# A nanobody against a CheW-like protein from Nitrosomonas

The starting design was a 120-residue nanobody that lay across several strands and adjoining loops of its target, a CheW-like domain-containing protein from Nitrosomonas. Every structure and binding outcome described here was computed, and none was measured.

Target sequence, possibly a single domain of the protein: MYAGWGYSLVLTAQSGQNIQKTSSTIPVLGITVNEERWLIPMRDIKEILLVPSITPVFLTQPWFLGVVNIRGIIYGVSDLNAYLNKEPVNINVKTRIFLLASYLGTGYALLAENMLGIRDLTEFTLQSDSKDQQPVVAAQYQDRQNRYWRMLNLPALMQLDSFLDVSR

Starting nanobody: QVQLQESGGGLVQAGGSLRLSCAASGRINSNYIFAWFRQTPGKEREFVAAIGLRGGSTLYADSVKGRLTISRGNAKNTVSLQMNVLKPDDTAVYYCAAEDAHGAGDFDYWGQGTQVTVSS

Structure prediction before any mutation:
Amino acid sequence: MYAGWGYSLVLTAQSGQNIQKTSSTIPVLGITVNEERWLIPMRDIKEILLVPSITPVFLTQPWFLGVVNIRGIIYGVSDLNAYLNKEPVNINVKTRIFLLASYLGTGYALLAENMLGIRDLTEFTLQSDSKDQQPVVAAQYQDRQNRYWRMLNLPALMQLDSFLDVSR
Amino acid sequence: QVQLQESGGGLVQAGGSLRLSCAASGRINSNYIFAWFRQTPGKEREFVAAIGLRGGSTLYADSVKGRLTISRGNAKNTVSLQMNVLKPDDTAVYYCAAEDAHGAGDFDYWGQGTQVTVSS
């Protein structure tokens, strides 16, 4: 009896709530990199996991921690702090790995020390006068407490030979 | 919305073994991380071990590495802490904690704790 007829459709059309819903939220993950605040678009993240045991790989860059097997897929794990020439992450129970979304490439993961939780980018203000020109920074934002955040540009990172080539 | 219940604590001689269990009920998904913490009177709660439900990854405090093993329990949403070669310094209240991996790492859910006493 309750299947499918348009009572909820009538309420949606009259209230304008469809318009509010289609305004969208943009989920982003907050993390720290050497105590600085960064944002990662959630669409760039496949999974967030407790750091597993990492198998080191000989003759690789110091920031490349090694490999892990997640449900049959081998992921290379890189320390984002160390890659950016910052202090390496100290792994603890709060540390996570982020498996990168498949469209960015299969088998890539990043380590970040501190999680700041999922946030809504619509609550941030884009900073049009940003002077940060690093290719891995897509944009700079300010939150409602006037704190500065950098948006990580994972597509750009995944084009850098300095990141993709973990040898030596 | 998640409730945690520890069991398996008790009195054991130094060098002995004990198995703790933590059963979770409520709204649990595969993104959850379970952890054991312990606390002695007058000290801050310290991390012991953690396991992620997705992928089964584990993490241990250096002080317990090689002696304690965290694993999935036999029952759904249950984790176990196998404790071997116990020392008097392992005497503490052991707490099970859980959180969604997407959170800020503060572990939102805690059990009531179970006492482990290791006599010399």

Residues are numbered sequentially along each chain, without an antibody numbering scheme. In CDR1, I33 rested against the target's L50 and R96. In CDR2, R54 formed a salt bridge with target E47, S57 hydrogen-bonded to the backbone of target L50, and L59 lay against target N92 and V93. CDR3 paired E99 with target R96 and D106 with target K94, and set H102 against target I48 and I118. The nanobody's F47 and F107 both touched target V93.

All edits were made in the nanobody. Each mutant was built from and compared with the parent, meaning the best design up to that point.

## CDR3 and the surrounding contacts

The first mutant was H102S+G103R+G105L. H102 had leaned on target I48 and I118, while G103 and G105 only grazed target M115 and K94, respectively. Together the edits were predicted to destabilize the complex severely, and the starting design remained the parent. No reliable binding mode emerged. A smaller contact surface at 102 or new bulk in place of two flexible glycines could have been responsible.

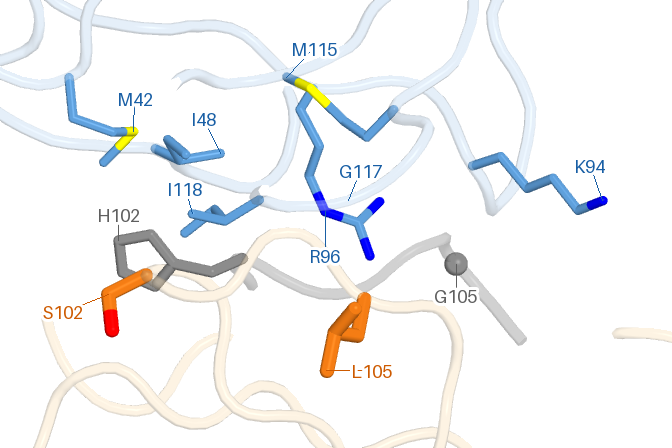
H102S and G105L are shown near target I48, I118 and K94, with old side chains in gray, new ones in orange and target residues in blue. Throughout, dashed lines are the polar contacts of just the one model drawn; some don't hold up in repeat predictions, and the text doesn't count them.

D106W replaced the aspartate that paired with target K94. Strong destabilization was predicted, and the edit was dropped. The mutant could not be placed on the target with confidence. Tryptophan removes the charge, but its large ring may also have been hard to fit at this site.

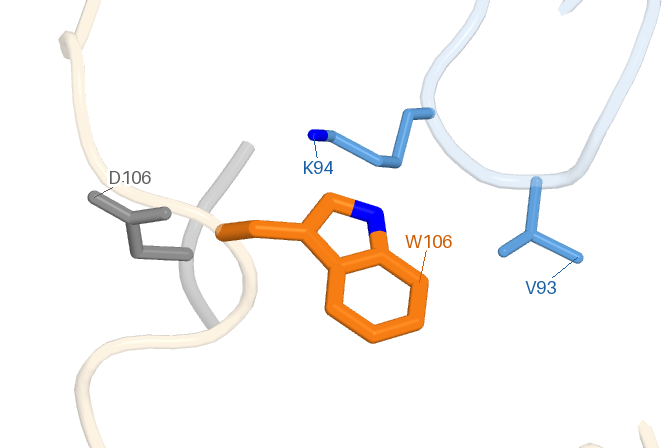
D106W is shown beside target V93 and K94.

H102A+G103Y changed the histidine lying on target I48 and I118 and the glycine near target M115. Predicted stability was essentially unchanged, so the parent was kept. The nanobody shifted: A102 touched target I118 and made a backbone-to-backbone hydrogen bond with target G117, while Y103 covered both residues. In CDR2, G55 gained a backbone hydrogen bond to target R71. R54 moved away from target L49 and the like-charged R71, and S57 lost its hydrogen bond. Gains and losses appeared to cancel.

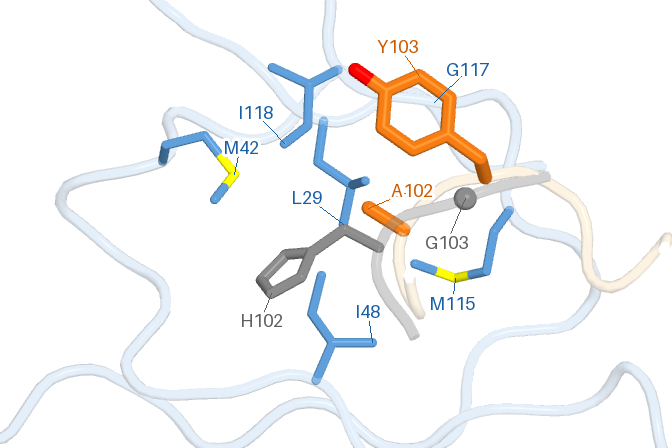
H102A and G103Y are shown with target I48, M115, G117 and I118.

L59Y+E99W altered the leucine against target N92 and V93 and the glutamate paired with target R96. The pair was predicted to destabilize the complex greatly and was discarded. With no dependable structure, crowding at 59 could not be distinguished from the loss of the salt bridge or added bulk at 99.

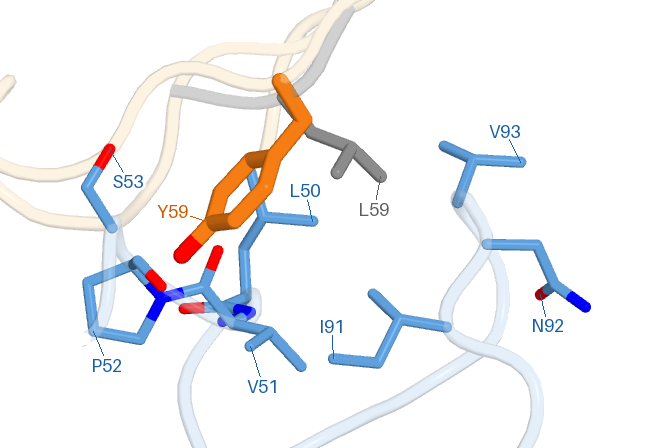
L59Y is overlaid on the parent's pose near target L50, N92 and V93.

H102L changed only the histidine on target I48 and I118. It was predicted to stabilize the complex, and this mutant became the parent. Leucine kept both contacts, and its nonpolar side chain probably suited the two isoleucines better than a polar imidazole did. The nanobody's R54 also no longer sat close to target R71, which may have eased repulsion.

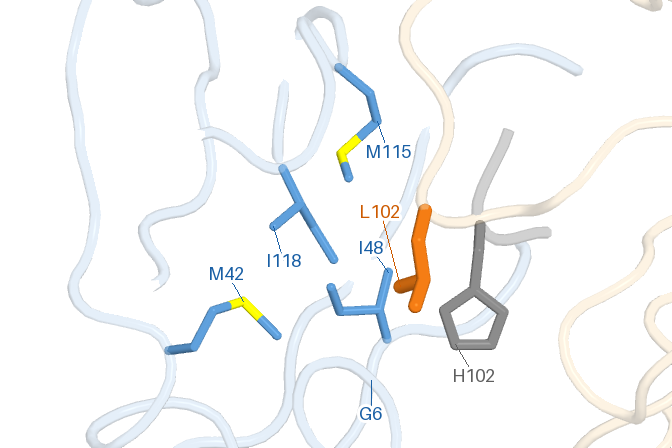
H102L is shown among target M42, I48 and I118.

## CDR2 and the neighboring loops

L59E put a carboxylate where leucine had met target N92 and V93. The prediction was a far less stable complex, so leucine stayed. No convincing pose was found. Burying a charge against valine would be costly, which offers a likely explanation.

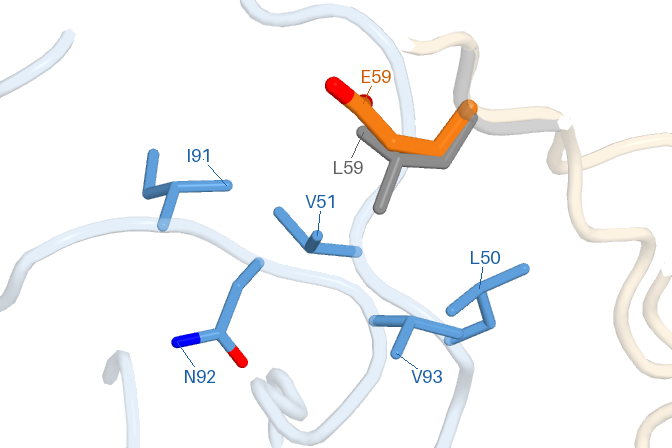
L59E is overlaid on the parent's pose beside target N92 and V93.

I51F enlarged a CDR2 residue that only brushed target L50. This edit was predicted to stabilize the complex and joined H102L in the parent. Phenylalanine made just as little contact, and the nanobody's A104 lost its packing against target L116. The contacts therefore did not explain the gain, although better support for CDR2 from within the nanobody was a possibility.

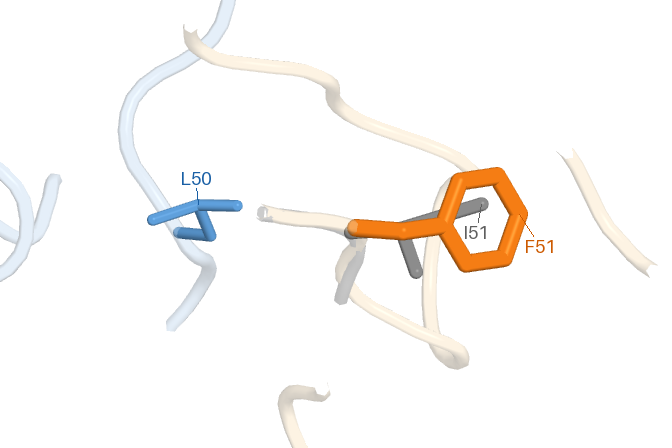
I51F is shown with target L50.

F51I+G103L+A104G restored isoleucine near target L50 and changed two CDR3 residues at the fringe of target M115. A large loss of stability was predicted, and none of the edits was kept. The binding mode became uncertain. The reversion undid an earlier gain, and moving the glycine may have altered the shape of CDR3, but no single edit could be blamed.

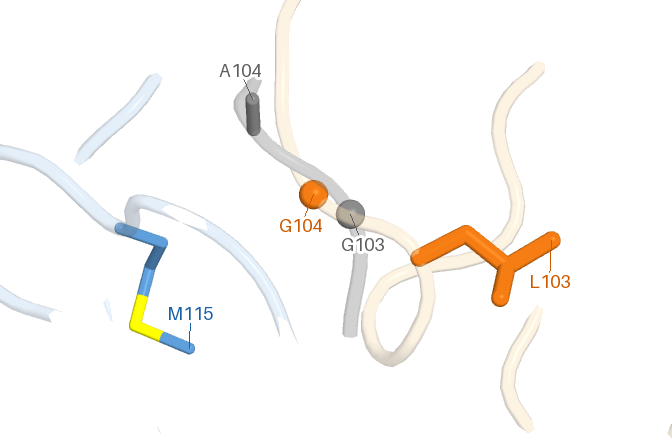
G103L and A104G are overlaid on the parent's pose near target M115.

D100K+L102I reversed the charge of a residue with no persistent target contact and changed the leucine on target I48 and I118. The combination was predicted to destabilize the complex and was set aside. I102 retained both partners, while K100 came marginally into contact with target R96. Either the meeting of two positive charges or the different branching of isoleucine might have accounted for the loss.

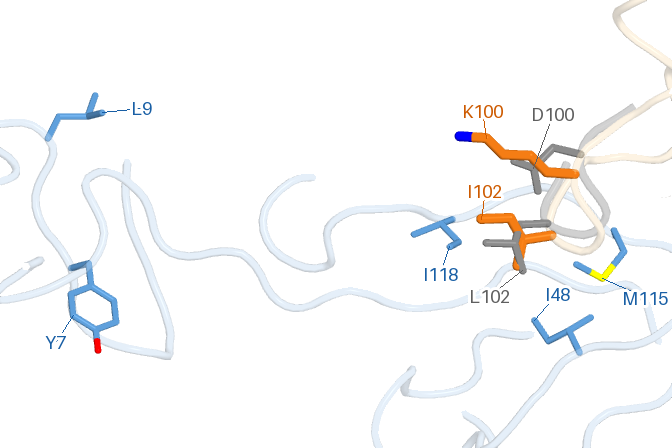
D100K and L102I are shown with target I48, M115 and I118.

I33R replaced the CDR1 isoleucine that rested on target L50 and R96. It was predicted to destabilize the complex sharply, leaving the parent unchanged. No trustworthy structure resulted. Arginine would bring a long, positive side chain up to another arginine, probably adding repulsion while spoiling a compact nonpolar contact.

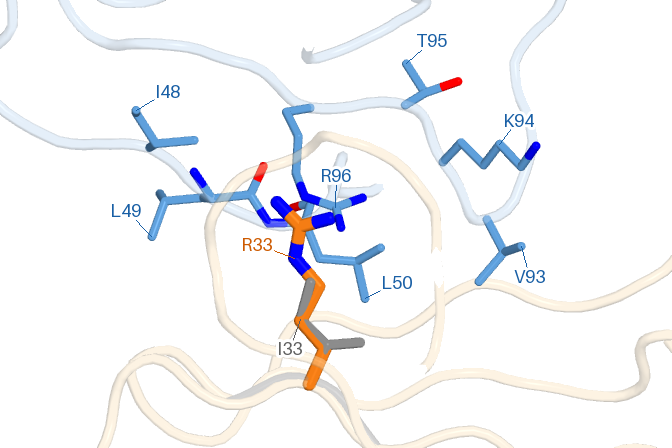
I33R is overlaid on the parent's pose near target L50, K94 and R96.

L59I swapped in an isomer of the leucine that, in this parent, touched target V51, N92 and V93. Destabilization was predicted, and the parent again stood. Isoleucine traded all three contacts for one with target L50. Branching closer to the backbone apparently redirected the side chain, at a cost in this setting.

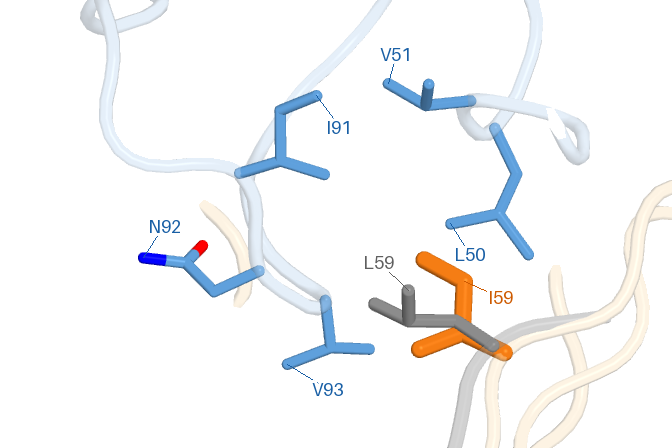
L59I is shown among target L50, V51, N92 and V93.

A50I+F51K+A104S changed three residues with only glancing contacts: A50 with target L50 and V93, F51 with target L50, and A104 with target M115. The complex was predicted to be much less stable, and the mutant was rejected. No pose could be assigned reliably. Added bulk and charge at the base of CDR2 may have disturbed the nanobody itself, though the edits were not separated.

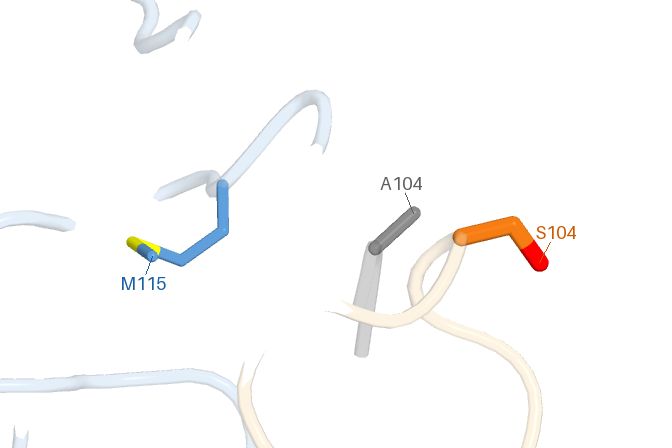
A104S is overlaid on the parent's pose beside target M115.

## The patches around target L49 and I48

G55V+D100N added a side chain to a CDR2 glycine that skimmed target R71 and neutralized an aspartate without a lasting target contact. The pair was predicted to stabilize the complex, and both edits passed into the parent. V55 settled against target L49 and I70, N100 still had no steady partner, and the nanobody's S57 lost its packing on target L50. The new hydrophobic contact was a plausible source of the gain, but the charge change could also have contributed.

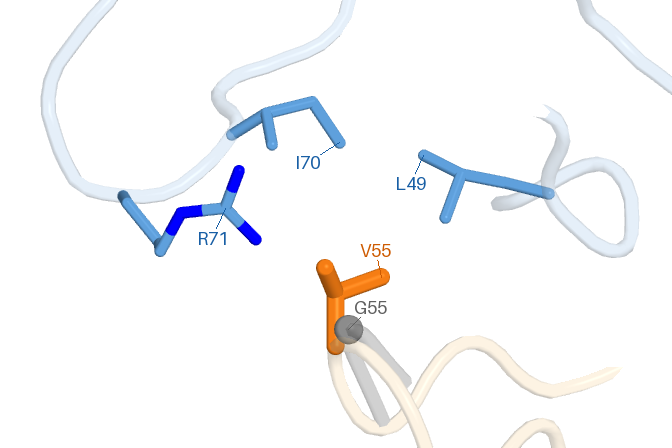
G55V is shown with target L49, I70 and R71.

L59I+L102Y+D106E edited the leucine on target N92 and V93, the leucine on target I48 and I118, and the aspartate paired with target K94. These edits were together predicted to stabilize the complex, and all three were carried forward. Y102 kept both isoleucine contacts, reached target M42 and hydrogen-bonded to the backbone of target I48. I59 touched target L50 and N92, while E106 had no steady contact.

Tyrosine was a likely contributor, since L59I alone had been unfavorable in an earlier parent, but this mutant did not isolate its effect. The K94 salt bridge was evidently dispensable here, which suggested that D106W had suffered from more than a lost charge.

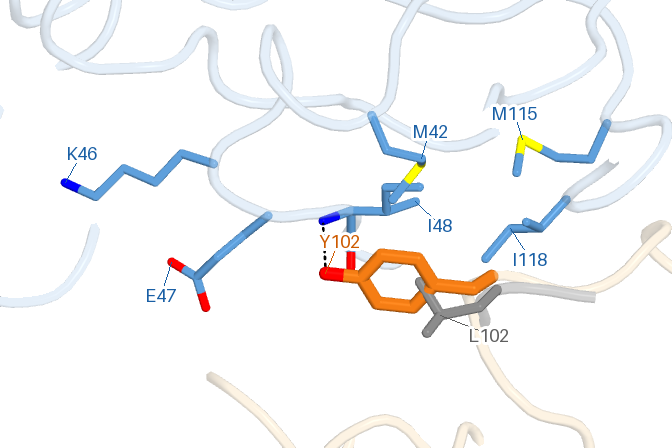
L102Y is shown among target M42, I48 and I118.

Y102R replaced the tyrosine that spanned target M42, I48 and I118 and bonded to the I48 backbone. It was predicted to destabilize the complex, so tyrosine was retained. Arginine still lay along both isoleucines but lost M42 and the hydrogen bond, while the nanobody's S57 regained its packing on target L50. A flexible, charged side chain seemed a poorer match for this nonpolar patch than the phenol ring.

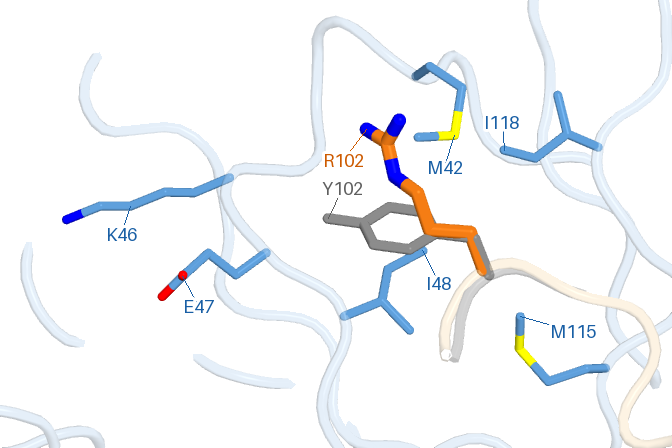
Y102R is shown among target M42, I48 and I118.

## The interface as a whole

The best design carried I51F+G55V+L59I+D100N+H102Y+D106E. It was predicted to form a far more stable complex than the starting nanobody, with a confidently modelled interface.

Best design: QVQLQESGGGLVQAGGSLRLSCAASGRINSNYIFAWFRQTPGKEREFVAAFGLRVGSTIYADSVKGRLTISRGNAKNTVSLQMNVLKPDDTAVYYCAAENAYGAGEFDYWGQGTQVTVSS

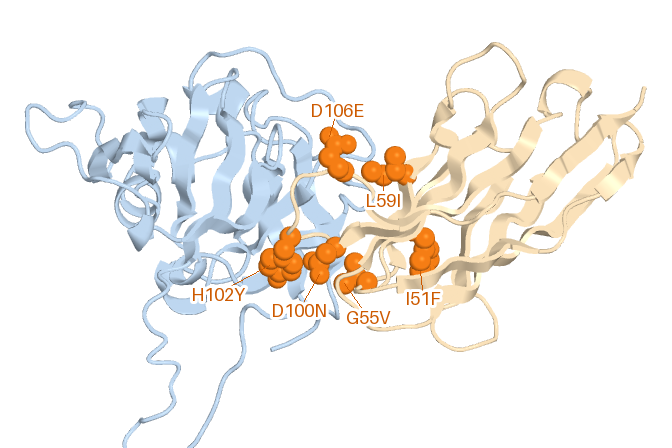
The whole final complex is shown with the target in pale blue, the nanobody in pale orange and the side chains that differ from the start as orange spheres.

The predictions favored nonpolar coverage of the target's strands, held in register by a few polar bonds. At nanobody position 102, leucine suited target I48 and I118 better than histidine, and the best design used tyrosine, adding target M42 and a backbone hydrogen bond. That design also placed valine at 55 against target L49 and I70, isoleucine at 33 against target L50 and R96, and F47 and F107 against target V93. Position 59 favored a medium-sized aliphatic residue, with the choice of isomer possibly depending on the other edits. Phenylalanine was preferred at 51 despite minimal contact.

The salt bridges from nanobody R54 to target E47 and from E99 to target R96 persisted, as did the hydrogen bonds from S57 to the target's L50 backbone and from the A101 backbone to target R96. None was tested by a single edit. The salt bridge to target K94 could be given up. The predictions disfavored arginine at 33 or 102, glutamate at 59 and tryptophan at 106, and above all they argued against placing charge on the target's hydrophobic patches.